# Substitutions in a Minibinder against a PWI Domain-Containing Protein

## The target and its site

The target is a PWI domain-containing protein from the tapeworm *Rodentolepis nana*; the sequence may be one domain of it. Every structure and every outcome below is computed, and nothing has been measured.

Target sequence: MLTGSIITLTPKARQELEKWCVNKLSAFQTGNVDIPTLISVLCDMEEDQDVLECIESSFGKSQRVSNFSKAFVEKRANLMGATA

The binder is a 94-residue minibinder.

Starting sequence: VKRLFRRKLARYLTIYKRFKKLVKGSDKELKELLSAFEDILRAFAGIEEAYEKGKISDREYRKLQRRMSRLARLFIFLLFILIQERRRKGKKNQ

The two are predicted to dock like this:
Amino acid sequence: MLTGSIITLTPKARQELEKWCVNKLSAFQTGNVDIPTLISVLCDMEEDQDVLECIESSFGKSQRVSNFSKAFVEKRANLMGATA
Amino acid sequence: VKRLFRRKLARYLTIYKRFKKLVKGSDKELKELLSAFEDILRAFAGIEEAYEKGKISDREYRKLQRRMSRLARLFIFLLFILIQERRRKGKKNQ
Repeated sequence: MLTGSIITLTPKARQELEKWCVNKLSAFQTGNVDIPTLISVLCDMEEDQDVLECIESSFGKSQRVSNFSKAFVEKRANLMGATA
Repeated sequence: VKRLFRRKLARYLTIYKRFKKLVKGSDKELKELLSAFEDILRAFAGIEEAYEKGKISDREYRKLQRRMSRLARLFIFLLFILIQERRRKGKKNQ
């Protein structure tokens, strides 16, 4: 079993992750958030806790934010070819 | 030559440019953090250049890259958090 603790996305996989983020974040109220910057930051955060905190800083704490954070981490892991 | 760290530096520079657009010129705290982030990225680029020119060993390069990457991510995290807090308090849409 391989763990994906180091982020190694191909350029194509990173593009897919970014596109996925755009689609998922369209459901959020984004008026005070620079979405391209958020997505760029999230893709470069290696720790799951840092991902969560960046999302919380943008949208506050909620179940919706927690769910998105988990989905992002899972999506990134799938794109790295890691499976549990 | 496909260098993971070279692409990483390019991404961090893009993030720096985005942060620069979001930080108001009157916000001294964020301007200082942004300046420190820029200094980190210059050091990052200097390490890459020194390695390409054979001025530092593979061992030194790996050490410096890990440390500089962590420091860069720390500043990305801090700047993003603070920028978002400023924007939530600041001016809204026009």

The site on the target has three kinds of surface. Pro36, Thr37, Leu38, Val41 and Cys54 form a mostly nonpolar center. Asp34, Asp44, Glu46, Asp50 and Glu53 bring negative charge around it. A loop with Ile6, Ile7 and Thr8 lies to one side, near Arg14.

The binder covers this site with its first and third helices. From helix 1, Ile15 and Phe19 reach the target's center, Arg18 lies against Pro36 and Thr37, and Arg11 sits between Arg14 and Asp44. From helix 3, Phe80 fills the center, Phe77 lies beside Met45, Asp50, Glu53 and Cys54, and Arg73 pairs with Glu46.

Each step applies one or more substitutions to the parent sequence, the best design so far. A set that ranks better becomes part of the parent; any other set is dropped.

## Helix 1 beside Arg14, and the central contacts

Step 1 makes one substitution, R11N, on helix 1. It ranks better and enters the parent sequence. Arg11 forms a salt bridge with the target's Asp44 but also sits close to the target's Arg14, a like charge. Asn11 gives up the salt bridge and still lies against Arg14. Nearby, the binder's Leu4 and Lys8 gain contact with the target's Ile6, and Lys8 hydrogen-bonds to the backbone of Ile7. Relief of the repulsion between two arginines probably contributes.

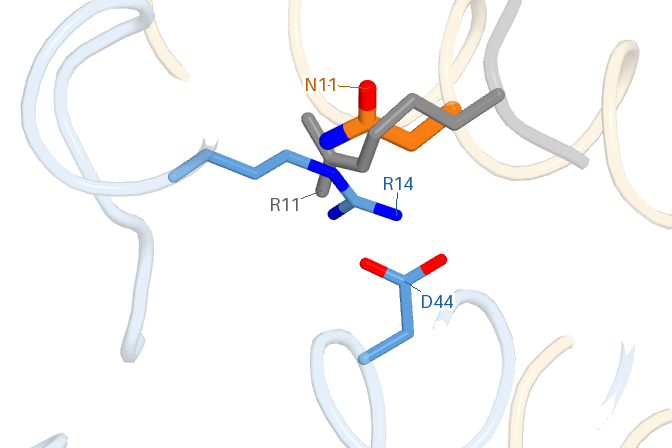
R11N, with the old side chain in gray, the new one in orange, and the target's Arg14 and Asp44 in blue. Here and below, any dashes link polar atoms that lie close in one sampled model; the text counts only contacts that most of the models share.

Step 2 combines K8R, R18Q and L22M on helix 1 with F80D on helix 3. The set is predicted to impair binding severely, and the parent stays as it was. In the parent, Lys8 reaches the target's Ile6, Ile7 and Glu46, Arg18 covers Pro36 and Thr37, Leu22 touches Asp34 and Thr37, and Phe80 sits among Thr37, Leu38, Val41 and Cys54. The variant is no longer placed on the target with confidence, so its new contacts cannot be read. A charged Asp80 in nonpolar surroundings is a likely contributor, but the four changes are not separated.

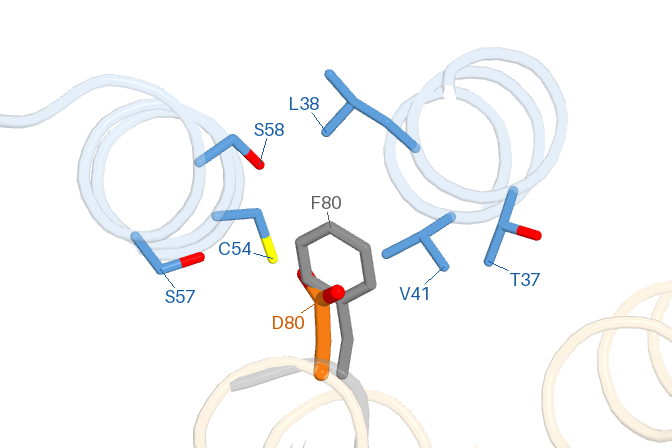
F80D, laid onto the earlier design's pose, near the target's Thr37, Leu38, Val41 and Cys54.

Step 3 pairs L4V with L22I, both on helix 1. The pair is predicted to be harmless, neither better nor worse, and is not carried forward. Leu4 touches the target's Ile6 and Thr8, while Val4 keeps only Thr8. Ile22 makes weaker contact with Asp34 and Thr37 than Leu22 does. All these side chains are nonpolar, which may be why so little changes.

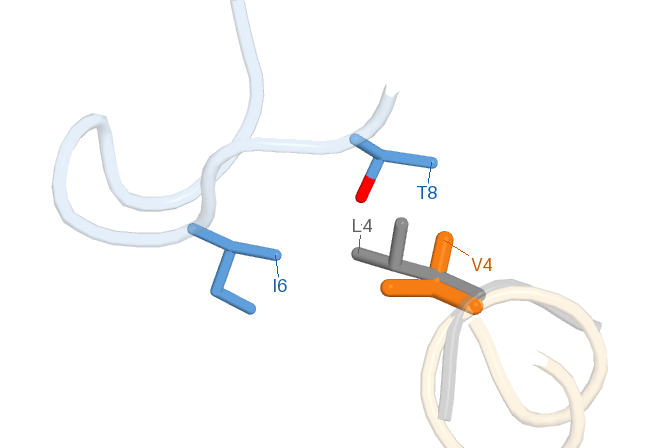
L4V beside the target's Ile6 and Thr8.

## Helix 3 across the center and the acidic patch

Step 4 brings together T14D on helix 1 and F77K, F80Y and K92R on helix 3. The set is superior by the score and joins the parent sequence. Phe77 lies against the target's Met45, Asp50, Glu53 and Cys54; Lys77 instead forms salt bridges with Asp50 and Glu53. Tyr80 keeps all of Phe80's central contacts and adds a hydrogen bond to the target's Ser58. Asp14 only grazes Ser40, and residue 92 has no steady contact before or after. Lysine's positive charge suits the two acids, though the gain belongs to the set as a whole.

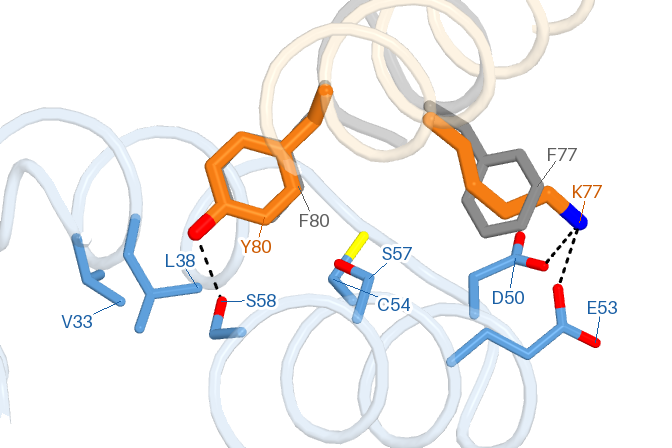
F80Y and F77K, near the target's Asp50, Glu53, Leu38, Cys54 and Ser58.

Step 5 tries R7K, F19G, Y80F and R88W. Together they rank far worse, and the parent is unchanged. Phe19 rests on the target's Thr37 and Val41, whereas Gly19 has no steady contact. Phe80 keeps the central contacts but loses the hydrogen bond to Ser58. Lys7 trades contact with Thr8 for a light touch on Pro11, and Trp88 hydrogen-bonds to the backbone of Ser58 rather than Ser57. Arg18 also loses Pro36, and Leu22 loses Thr37. Glycine has no side chain to cover the center, so F19G is a plausible cause, but not an isolated one.

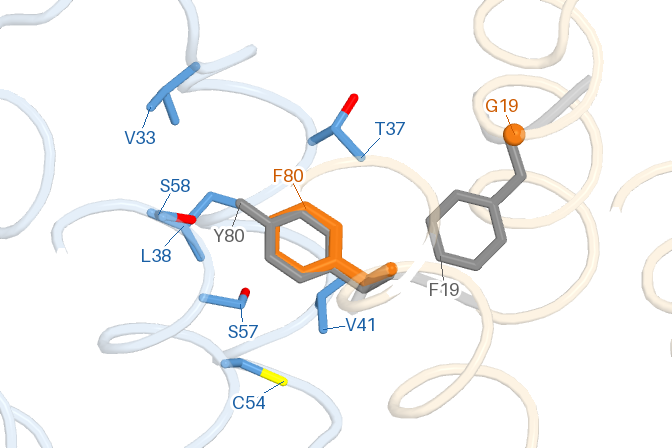
Y80F and F19G, near the target's Thr37, Leu38, Val41, Cys54 and Ser58.

Step 6 joins L4A on helix 1 to R88K on helix 3. Predicted binding is essentially level with the parent, which is retained. Ala4 has only slight contact with the target's Ile6 and Thr8. Lys88 preserves Arg88's hydrogen bond to the backbone of Ser57, as might be expected when one long, positively charged side chain replaces another.

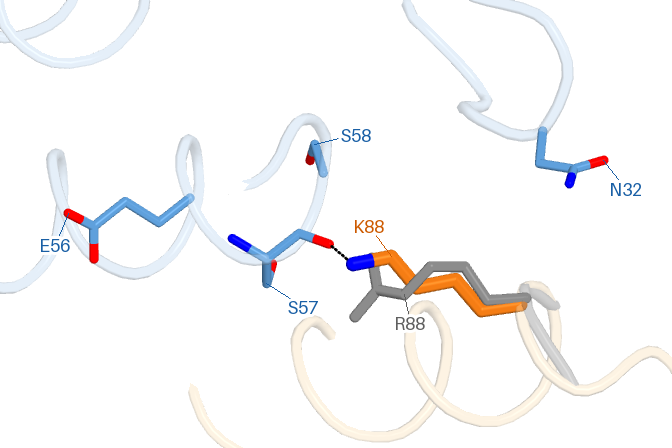
R88K near the target's Asn32, Glu56, Ser57 and Ser58.

Step 7 applies F5A and Y80P. The pair is predicted to be strongly harmful and is dropped. Phe5 lies against the target's Ile6, and Tyr80 holds the center and Ser58. With both replaced, the model gives no dependable placement of the binder. Proline tends to disrupt helices, so Y80P may disturb helix 3 as well as remove the aromatic ring; F5A could still share the blame.

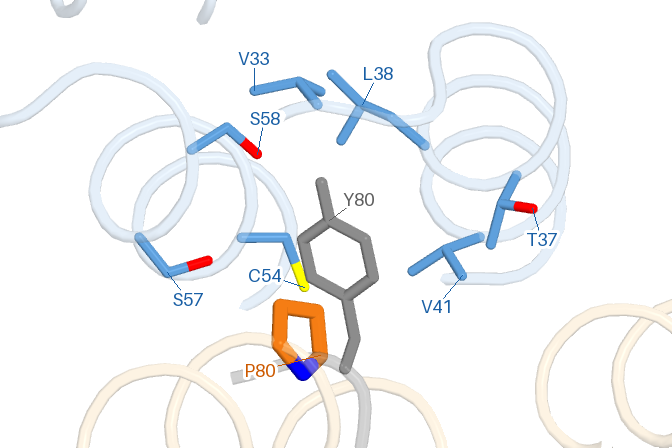
Y80P, laid onto the earlier design's pose, near the target's Thr37, Leu38, Val41, Cys54 and Ser58.

## Helix 1 at the center, and the neighboring loop

Step 8 replaces two adjacent residues, R18Y and F19T. The double substitution ranks far worse, so the parent remains. Tyr18 contacts the target's Asp34 and Thr37 but gives up Pro36, and Thr19 loses Phe19's hold on Thr37 and Val41. Asn11 gains hydrogen bonds to Ser40 and Asp44, and Arg73 gains contact with Asp44. Against that, Lys8 loses its salt bridge with Glu46, Ile15 its contact with Asp44, and Leu22 its contact with Asp34. Threonine is smaller and more polar than phenylalanine, which may leave the center poorly covered, although R18Y is not ruled out.

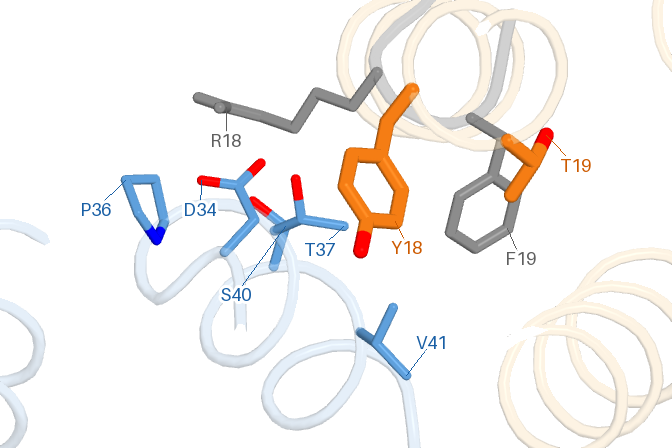
R18Y and F19T, near the target's Asp34, Pro36, Thr37 and Val41.

Step 9 is the single substitution V23I, in the loop after helix 1. It makes no appreciable difference to the ranking and is not adopted. Neither side chain has steady contact with the target, which fits the neutral result.

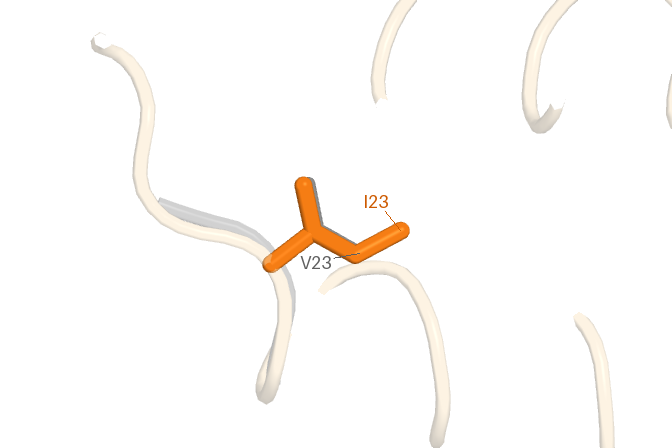
V23I, with no target residue close enough to be drawn.

Step 10 alters helix 3 with R70L and I76T. The pair ranks worse, though not drastically, and is set aside. Residue 70 has no steady target contact in either form, and Thr76 still meets the same target residues as Ile76, Val41 and Met45. Lys77 gains contact with Met45 and Glu53, while Phe5 and Lys8 lose Ile6, and Lys8 also loses its hydrogen bond to the backbone of Ile7. Threonine's more polar side chain may suit Val41 and Met45 less well, but the pair does not show which change matters.

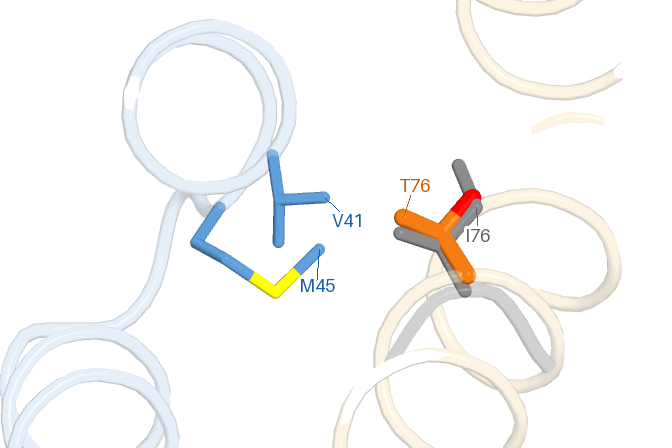
I76T beside the target's Val41 and Met45.

## The Ile6 loop and the helix edges

Step 11 tests L4V alone. It is predicted to be harmless, and the parent keeps Leu4. Val4 holds the target's Ile6 but loses Thr8. This edge contact seems to tolerate a smaller nonpolar side chain.

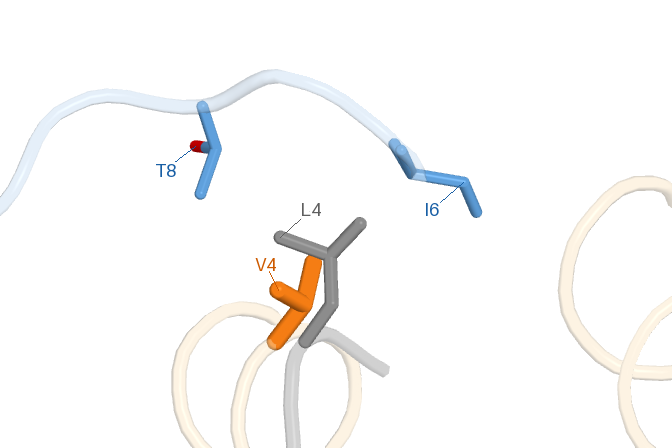
L4V beside the target's Ile6 and Thr8.

Step 12 substitutes L79I and R87I on helix 3. The result is about equal to the parent, which carries on unchanged. Residue 79 has no steady target contact. Arg87 hydrogen-bonds to the backbone of the target's Asn32; Ile87 cannot, but rests against the same residue. Phe5 and Lys8 lose contact with Ile6. The retained contact with Asn32 may offset the missing hydrogen bond.

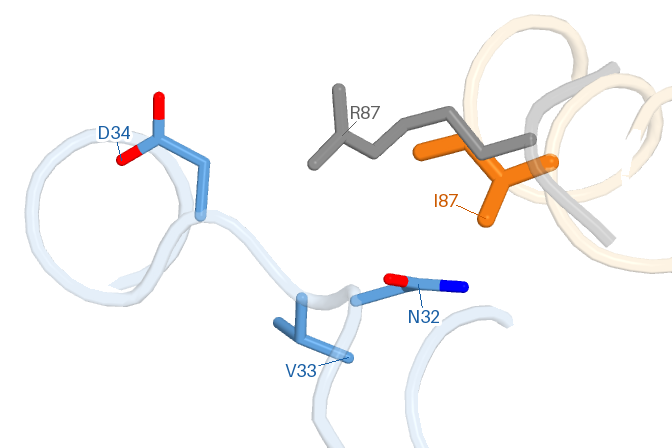
R87I near the target's Asn32, Val33 and Asp34.

Step 13 combines R18T with Y80I. It is predicted to impair binding severely, and neither change is kept. The parent's Arg18 covers the target's Pro36 and Thr37, while Tyr80 fills the center and bonds to Ser58. The variant has no reliable modeled placement. Isoleucine is nonpolar but lacks both the aromatic ring and the hydroxyl, a possible reason; the shorter, uncharged Thr18 is another suspect.

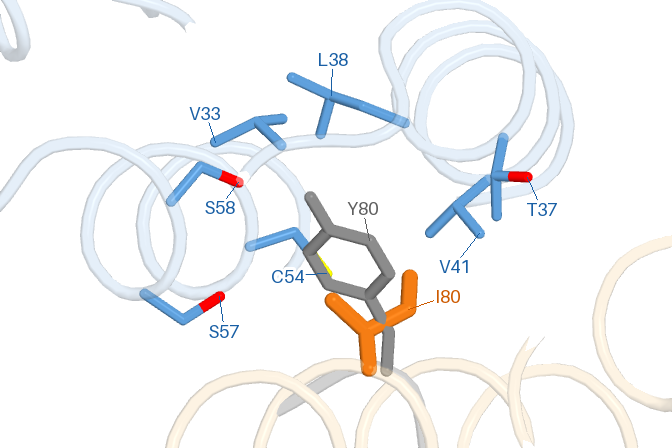
Y80I, laid onto the earlier design's pose, near the target's Thr37, Leu38, Val41, Cys54 and Ser58.

Step 14 introduces Y12I, D14H and L22Q on helix 1, plus K77Y on helix 3. The set is far inferior by the score and is rejected. Tyr12 contacts the target's Asp44, Asp14 grazes Ser40, Leu22 touches Asp34 and Thr37, and Lys77 pairs with Asp50 and Glu53. Confidence in the binder's placement is lost, so the replacements' contacts are unknown. Tyr77 would lack lysine's charge, but an aromatic Phe77 served in earlier parents, so the cause stays open.

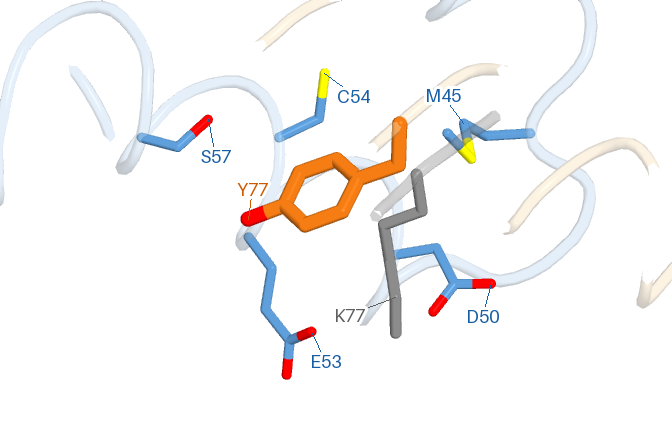
K77Y near the target's Met45, Asp50, Glu53 and Cys54.

Step 15 sets L4I beside D14Y. The two together neither strengthen nor weaken predicted binding, and the parent stands. Ile4 keeps the target's Thr8 but not Ile6, and Tyr14 makes firmer contact with Ser40. Arg18 gains a salt bridge with Asp34 and a hydrogen bond to Thr37 while losing Pro36. These gains and losses may roughly cancel.

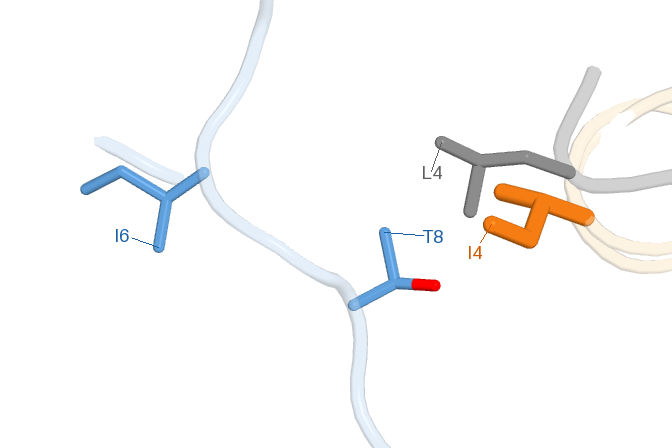
L4I beside the target's Ile6 and Thr8.

## The edge at Asp44 and Glu46, and the center again

Step 16 carries F5Y on helix 1 and R73L on helix 3. The pair is predicted to improve binding and is taken into the parent sequence. Tyr5 stays against the target's Ile6. Leu73 loses Arg73's salt bridge with Glu46 and its contact with Met45, but touches Asp44 and Glu46. Lys8 shifts its salt bridge from Glu46 to Asp44, Arg7 gains Pro11, and Asn11 gains Arg14; Ile15 loses Asp44, and Ile76 loses Met45. The contacts do not clearly explain the gain or divide it between the two substitutions.

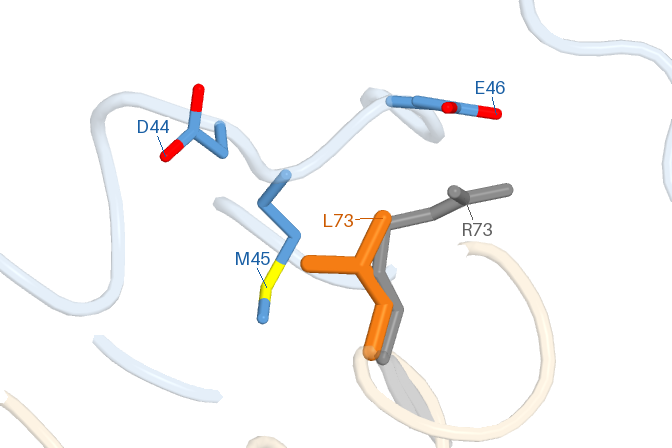
R73L near the target's Asp44, Met45 and Glu46.

Step 17 tries K77L and Y80W. The pair is predicted to be neutral, and the parent is kept. Leu77 loses both salt bridges and Glu53, contacting Met45 and Asp50. Trp80 touches Val33, Thr37, Leu38 and Cys54, gives up Val41, and hydrogen-bonds to Ser57, Ser58 and the backbone of Cys54. Arg18 loses Pro36; Arg87 exchanges its hydrogen bond to the backbone of Asn32 for one to that of Ser58 and gains Val33. Tryptophan's large aromatic side chain may make up for contacts lost elsewhere.

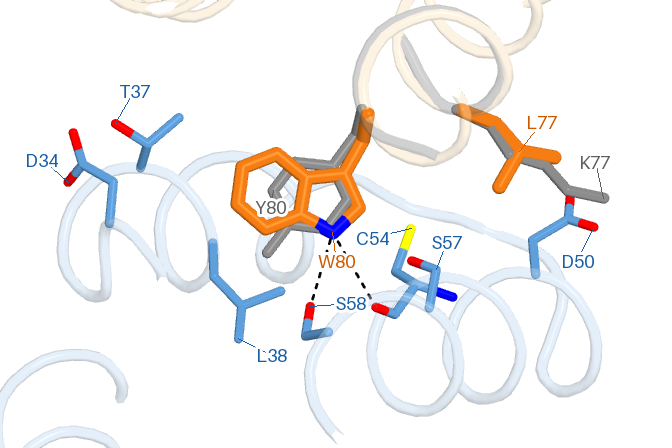
Y80W and K77L, near the target's Leu38, Asp50, Cys54, Ser57 and Ser58.

Step 18 changes R18H and L73F. It ranks far worse, leaving the parent in place. His18 still contacts the target's Pro36 and Thr37. Phe73 moves to Met45, losing Asp44 and Glu46. Elsewhere, Leu4 loses Ile6, and hydrogen bonds to the backbones of Ile7 and Gly4, from Lys8 and Arg66, disappear. The bulkier Phe73 may disturb this edge, but the contacts do not separate its effect from that of R18H.

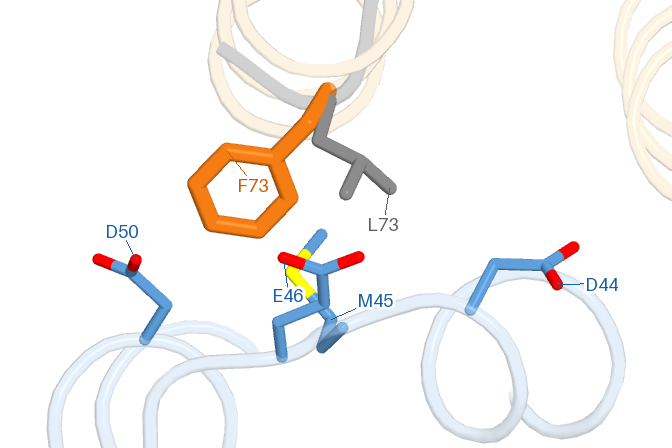
L73F near the target's Asp44, Met45, Glu46 and Asp50.

## The final design and what the site favors

The best design is the parent sequence set at step 16. It ranks far better than the starting sequence and carries R11N, T14D, F77K, F80Y, K92R, F5Y and R73L.

Final sequence: VKRLYRRKLANYLDIYKRFKKLVKGSDKELKELLSAFEDILRAFAGIEEAYEKGKISDREYRKLQRRMSRLALLFIKLLYILIQERRRKGKRNQ

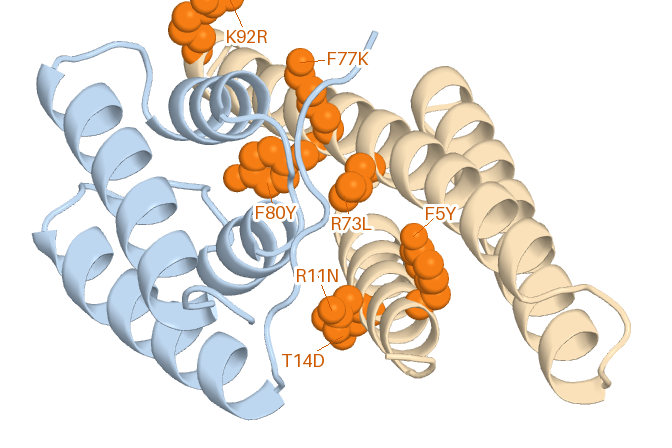
The whole final complex, with the target in pale blue, the binder in pale orange, and the side chains that differ from the start as orange spheres.

The predictions favor a large aromatic side chain at binder position 80, against the target's Thr37, Leu38 and Cys54. Phenylalanine, tyrosine and tryptophan all appear in well-ranked designs, and the latter two also reach Ser58. Aspartate, proline and isoleucine appear only in sets that rank far worse, always with other changes. Phe19 also looks worth keeping: glycine and threonine both lose its contacts with Thr37 and Val41, again in mixed sets.

Arg18 deserves similar caution. Glutamine, tyrosine, threonine and histidine all occur in sets that fall far behind, but none is tested alone. Ile76 is best left nonpolar, on the weaker evidence of one paired step.

Near the target's Arg14, the predictions favor neutral Asn11 over arginine, the clearest single-substitution gain. Lys77 suits Asp50 and Glu53, yet its charge is not strictly required, since leucine there is neutral alongside Y80W. At position 73, leucine belongs to a set that ranks better and phenylalanine to one that ranks far worse.

The edges are more forgiving. Position 4 accepts several smaller or reshaped nonpolar side chains, and position 87 accepts isoleucine beside L79I. For this target, the predictions favor holding the aromatic center first, keeping positive charge away from Arg14, and exploring the edges afterward.